Student: The target is a DUF5662 family protein from Bacillota. Its site combines oily helical side chains with charged groups and a loop whose backbone can form hydrogen bonds. How does a minibinder cover the oily parts without burying polar groups unpartnered?

Target: MKLIKHLKTITKHKYYVMKLCFRFGLYKQGLLHDLSKYSWCELSTGAKYYLGYKSPNSNERQQKGYSSAWLHHKGRNKHHWEYWIDFTSDGIIAIEMPIKYVVEMFCDRVAATMVYRGSDFDFTAPLDYY

Starting binder: GKNKKLYLRLKKKFKKPYFQRILNAFEKIEDDEELLKMFLLFFGFLYLQMGGPIKSQKEKKEYMILLKKAIKEDNAEEFERLMDEIRSR

In silico complex, binder last:
């Protein structure tokens, strides 16, 4: 049952992101959003740590001290802020996100509030990696 | 509504091309007051983190709290005041 519930959640989220992206003319990005979540690696972890009211990655991190699914996901998805961060000898820097990925990131965050029933839009994404 | 007027004022105030391009990209939702309100908070976050003048993470976090409060209270005037203050730094 957790696998089916997780599948419904990520598919509902993907659907909302797709609809929002389409309003901005981002058809390819909307269709392809978060496809890595359907990989067996991320899907099985998502089902194992599924809670319904918060992300499985947060639950995995709470239990293990890190999230393997998040590590896999963030390196593959340009619509995440963390993708555009570089570690240099002079420190951690953030580079300009292309506009199309800024829009996708917005759509992703809005869709998350629709799925997890949060009314608060929280954009304190962790620049704290610096 | 109030959020559309604020959004249009921000489009006029931000001259740096990157932030102009961001603001222009959201024109398609300018008449959706609730979605535009979410964008305004999102934009404040991006400005603080990606190209605004404030370098201290503590100060950035303090401004994020104040911007979030202004949006929650539907106080467009305070949101704009805060953005003007940030831009002047």
């Amino acid at each position: 049952m957790k696998l089916i519930k997780h599948l419904k959640t990520i598919t509902k989220h993907k659907y909302y992101v797709m609809k929002l992206c389409f309003r901005f003319g981002l058809y390819k990005q909307g269709l392809l959003h978060d496809l890595s979540k359907y990989s067996w690696c991320e899907l099985s972890t998502g089902a194992k740590y599924y809670l319904g009211y918060k992300s499985p990655n947060s639950n995995e991190r709470q239990q293990k001290g890190y999230s393997s699914a998040w590590l896999h996901h963030k390196g593959r998805n340009k619509h995440h802020w963390e993708y555009w961060i570089d570690f240099t000898s002079d420190g951690i820097i953030a580079i300009e996100m292309p506009i199309k990925y800024v829009v996708e990131m917005f759509c992703d965050r809005v869709a998350a509030t629709m799925v997890y029933r949060g009314s608060d839009f929280d954009f304190t994404a962790p620049l704290d990696y610096y | 509504g109030k959020n559309k007027k604020l959004y249009l004022r921000l489009k006029k105030k931000f001259k740096k091309p990157y932030f102009q391009r961001i603001l222009n990209a959201f024109e398609k939702i300018e008449d959706d007051e609730e979605l535009l309100k979410m964008f305004l908070l999102f934009f404040g976050f991006l400005y603080l983190q990606m190209g605004g003048p404030i370098k201290s993470q503590k100060e950035k976090k303090e401004y994020m709290i104040l911007l979030k409060k202004a949006i929650k209270e539907d106080n467009a005037e305070e949101f704009e005041r805060l953005m003007d203050e940030i831009r002047s730094r």

Tutor: We can compare binder mutants with the parent sequence, meaning the best design so far. All structures and binding outcomes here are computed, not measured.

Student: Is binding lower or higher after D32W/F42L/K72Y?

Tutor: Much lower, by prediction. In the parent, loop residue D32 pairs with target R23, F42 in helix 3 lies against target V102, M105, F106 and F123, and K72 in helix 4 has no lasting contact. The mutant cannot be placed reliably, so the cause stays open.

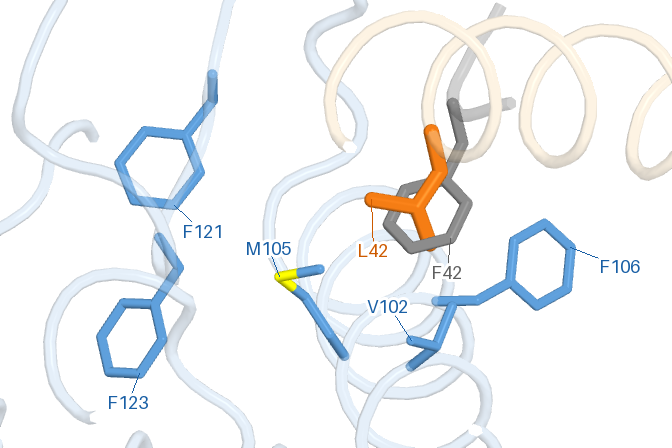
F42L near target V102, M105, F106 and F123, with old side chains gray, new ones orange and target residues blue. The close-ups each come from a single predicted structure, whose polar contacts are dashed; some don't hold up in repeat predictions, and the text doesn't count them.

Student: What happens to binding if we go with I29A/D32A?

Tutor: Predicted binding gets far weaker. Loop residue I29 covers target F24 and F106, whereas alanine only grazes target R23. The D32 salt bridge disappears and the binder shifts. Binder D31 picks up R23, but apparently cannot make up for the losses.

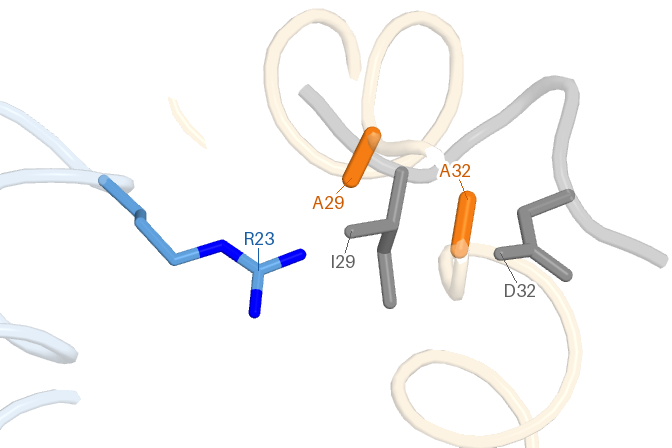
I29A/D32A near target R23, with the old binder laid onto the new pose.

Student: How would F26A/L41F/M50L change the interaction?

Tutor: It likely wouldn't change it. In helix 2, A26 gives up most of the packing on target F24, V103 and F106. However, binder F39 reaches F24, and F41 in helix 3 adds target F123, which may compensate. Loop position 50 still touches target W81.

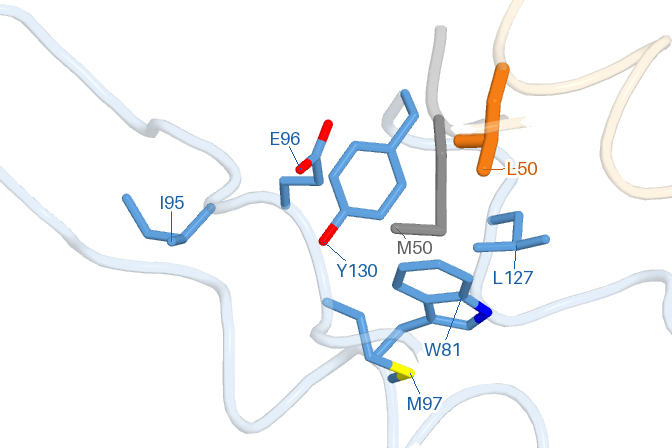
M50L near target W81, M97, L127 and Y130.

Student: Is binding lower or higher after L35I/M50Q?

Tutor: Lower, in the model. L35 in helix 3 touches target F106 and V110, while isoleucine, branching nearer the backbone, keeps only F106. Q50 brings a polar amide against target W81. Either change could weaken the hydrophobic packing.

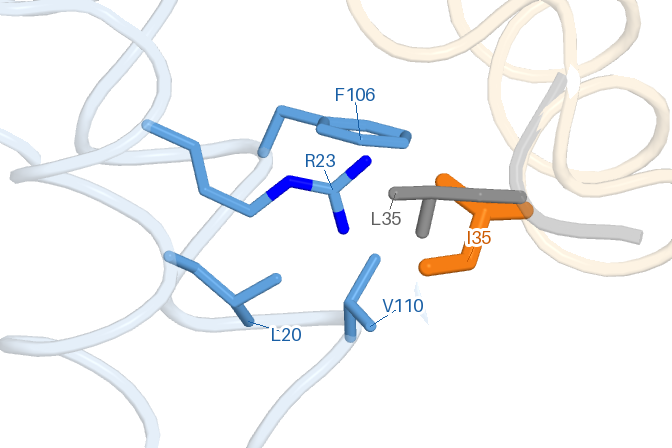
L35I near target L20, R23, F106 and V110.

Student: What happens if we go with I22L/F42L/L46M?

Tutor: Predicted binding is roughly unchanged. L42 loses target V102 and M105, but M46 in helix 3 settles against target V102 and W81, and L22 in helix 2 adds target I99. Neighbors may be covering for the smaller side chain. Evidently F42L need not disrupt the complex.

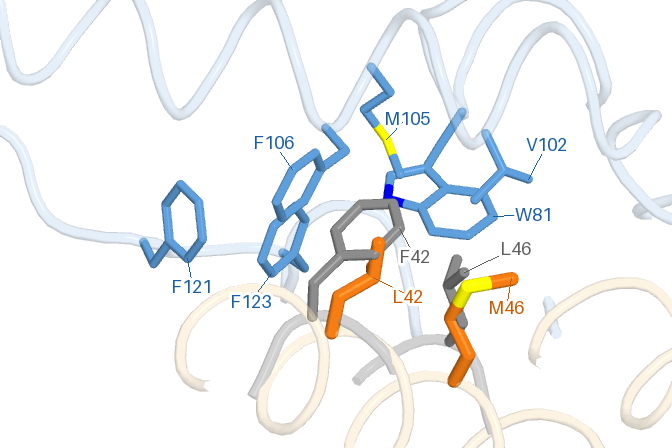
F42L/L46M near target W81, V102, M105 and F106.

Student: How would F26K/M38S change the interaction?

Tutor: It is expected to weaken it. K26 hardly reaches target F24. In helix 3, M38 covers target F106, V110 and F121, whereas serine touches only F123. Both replacements are polar residues facing oily surface, a plausible mismatch.

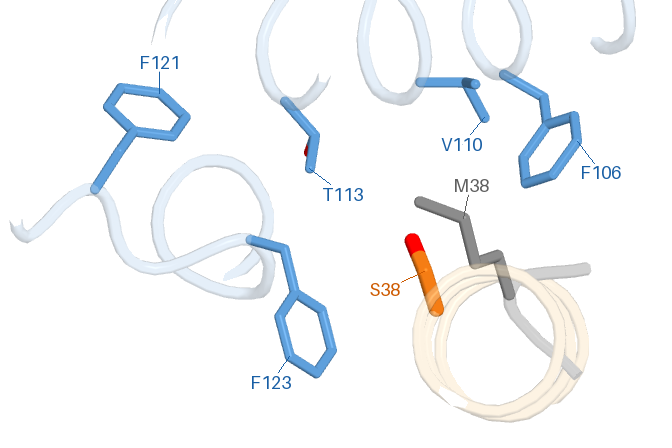
M38S near target F106, V110, F121 and F123.

Student: Is binding lower or higher after F26Y/M38L?

Tutor: Higher, by prediction, and this becomes the parent sequence. L38 keeps target F106 and V110 and trades F121 for F123. Y26 retains only target F24. Leucine may fit this hydrophobic patch better, though the contacts don't clearly explain the gain or credit either mutation.

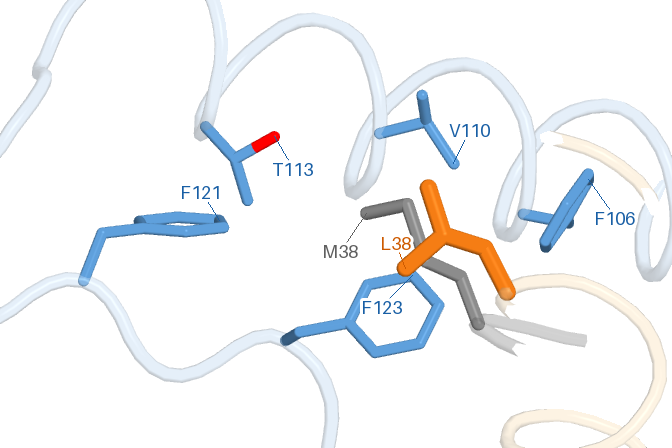
M38L near target F106, V110, F121 and F123.

Student: What happens if we go with L38M/M64L?

Tutor: Modelled binding gets weaker. Methionine at 38 returns from target F123 to F121. In helix 4, M64 rests on target T124, but leucine merely brushes target L127. Either difference could matter.

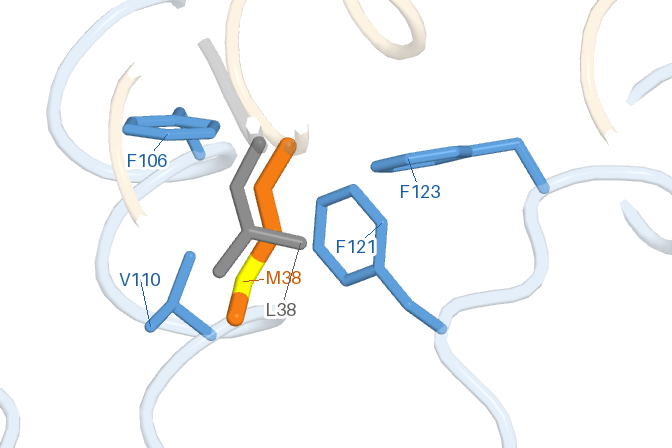
L38M near target F106, V110, F121 and F123.

Student: How would K28R/I29V/L35P change the interaction?

Tutor: It would greatly weaken it, in the model, and no dependable pose emerges. Loop residue K28 has no steady partner in the parent, but I29 touches target R23 and F24, and L35 touches target L20 and F106. Valine shortens the reach, and proline, lacking a backbone NH, may distort helix 3.

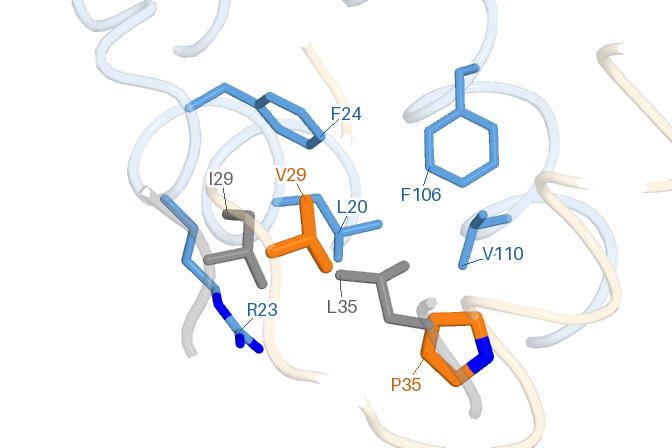
L35P/I29V near target L20, R23, F24 and F106.

Student: Is binding lower or higher after R21E/L38M?

Tutor: The prediction is lower. E21 in helix 2 still touches target I99, but reverses the charge near acidic target E96. M38 again swaps target F123 for F121. Both L38M mutants fall back, suggesting a preference for leucine, though neither isolates it.

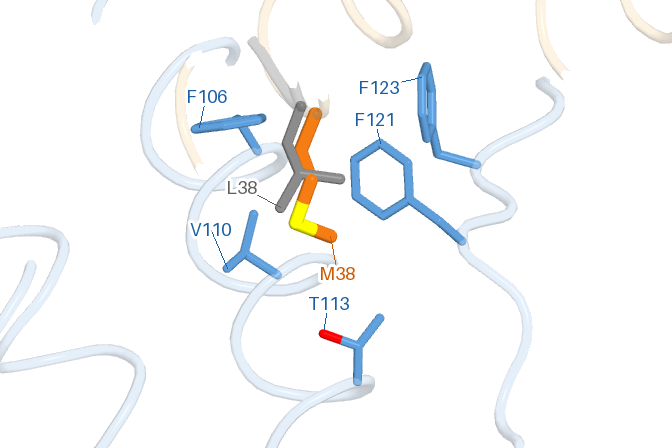
L38M beside target F106, V110, T113, F121 and F123.

Student: What happens if we go with I22Y/F45Q/Q49F?

Tutor: Predicted binding improves, giving a new parent sequence. In helix 3, F45 simply lies along the target loop from T124 to L127. Glutamine's amide, both donor and acceptor, hydrogen bonds to target R109 and the backbone of T124 and A125. F49 gives up a backbone bond to target L127 but keeps packing on P126 and L127, while Y22 keeps target I99 and V102. Polar and oily groups seem better matched, although the three share the credit.

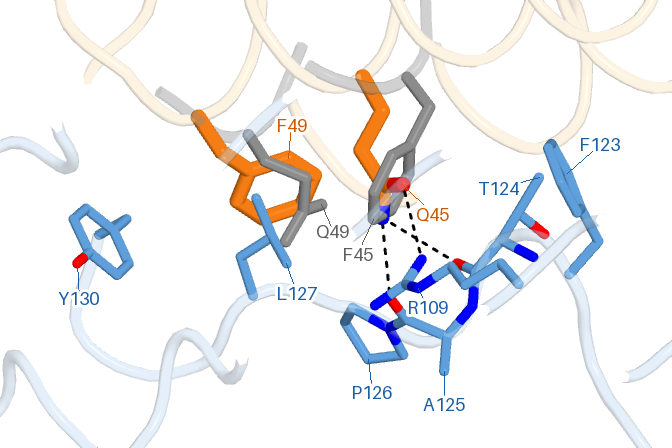
F45Q/Q49F near target R109, T124, A125, P126 and L127.

Student: How would Y18H/Q57Y change the interaction?

Tutor: It is expected to weaken it sharply. Y18 in helix 2 lies against target E96 and I99 and hydrogen bonds to the M97 backbone. The shorter histidine only skims E96. In helix 4, Y57 loses glutamine's bond to the backbone of target Y130. A new salt bridge from binder R21 to E96 apparently cannot compensate.

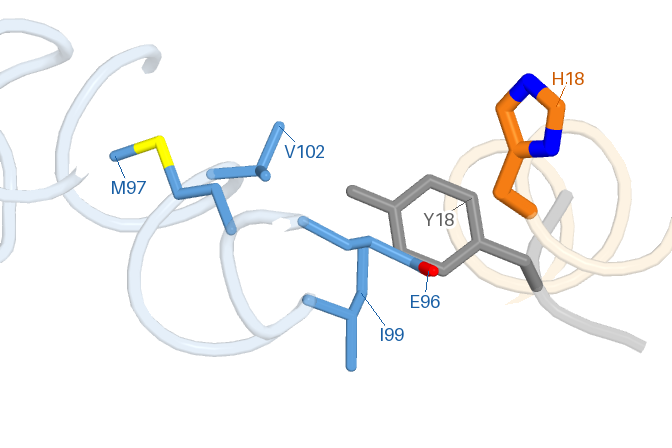
Y18H near target E96, M97, I99 and V102.

Student: Is binding lower or higher after R21V/L41M/F49I?

Tutor: Far lower, as modelled. V21 keeps target I99, and I49 keeps target P126 and L127 while adding Y130. But M41 loses target T124, binder Q45 moves its backbone bond from T124 to target F123, and binder L38 leaves F123. A poorer fit along the loop is possible, though these changes hardly explain so large a drop.

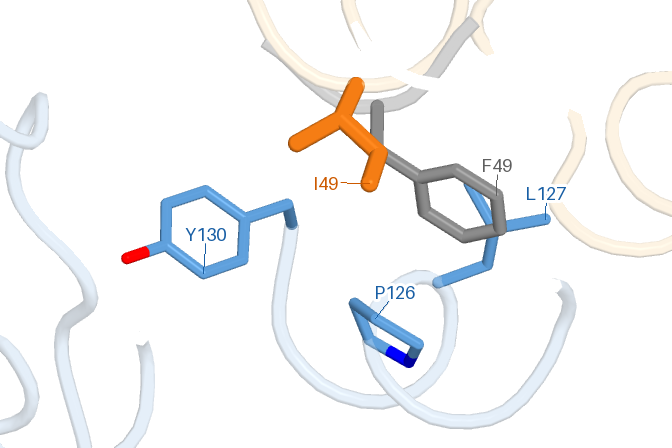
F49I near target P126, L127 and Y130.

Student: What happens if we go with Y18H/K60T/K68E?

Tutor: Predicted binding gets much weaker. H18 again loses the bond to target M97. In helix 4, T60 touches target L127 instead of bonding to the Y130 backbone, and E68 replaces a salt bridge to target D122 with a like charge. Both Y18H mutants fare badly, but both also lose other polar contacts.

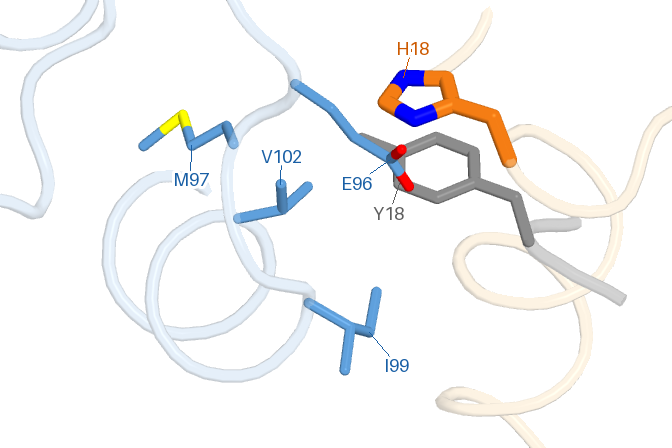
Y18H beside target E96, M97 and I99.

Student: How would F42M/Q45F change the interaction?

Tutor: It would weaken it, by prediction. M42 loses target M105 and R109, though it keeps F106 and F123 and adds F121. F45 touches only target F123, and its ring cannot replace glutamine's hydrogen bonds. That supports a polar residue at 45, with F42M as a competing explanation.

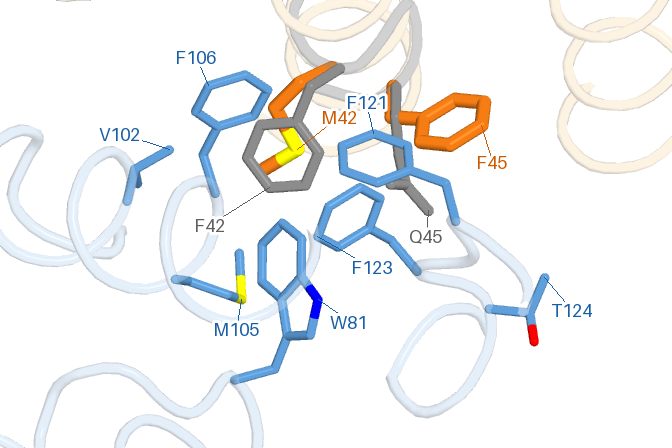
F42M/Q45F near target M105, F106, F121, F123 and T124.

Student: Is binding lower or higher after L38E/M50K/K68Q?

Tutor: The model puts it much lower. E38 keeps target F106 but loses V110 and F123, and a carboxylate is probably costly in such oily surroundings. K50 keeps target Y130 but loses M97, and Q68 drops the salt bridge to target D122.

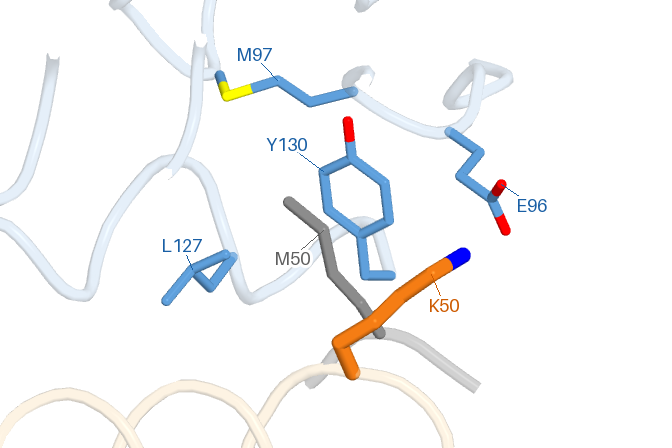
M50K near target E96, M97, L127 and Y130.

Student: Which design comes out best?

Tutor: The one combining F26Y/M38L with I22Y/F45Q/Q49F. It is predicted to bind far better than the start, with a confidently modelled interface.

Final binder: GKNKKLYLRLKKKFKKPYFQRYLNAYEKIEDDEELLKLFLLFFGQLYLFMGGPIKSQKEKKEYMILLKKAIKEDNAEEFERLMDEIRSR

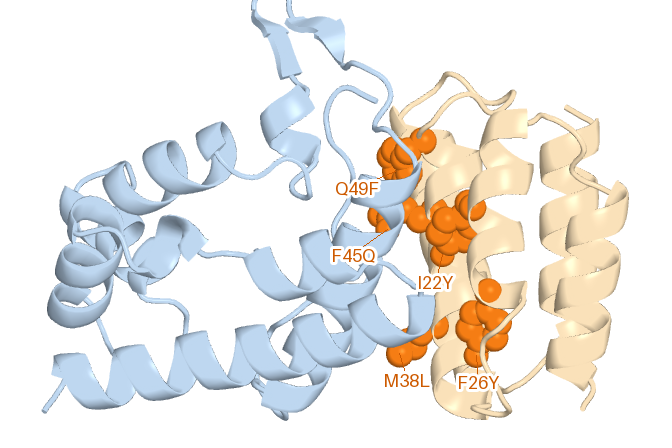
The final complex, with the target pale blue, the binder pale orange and side chains differing from the start as orange spheres.

Student: So what does this target want from a binder?

Tutor: The predictions favor a hydrophobic center with well-placed polar contacts around it, though every mutant changes several positions, so individual roles are inferred. Binder L35, L38 and F42 cover the patch formed by target F106, V110 and F123, with I29 and Y26 on target F24. Positions 22, 26 and 42 allow some variation when nearby packing compensates.

Along the target loop, the favored pairing is an amide at binder 45 for the backbone and R109, and an aromatic ring at 49 for P126 and L127. At the edges, the predictions favor keeping binder Y18 for the target M97 backbone, Q57 and K60 for the Y130 backbone, D32 for target R23, and K68 for target D122. They disfavor polar or charged side chains at 38 and 50, proline or isoleucine at 35, histidine at 18, and acidic residues facing the target's own acids.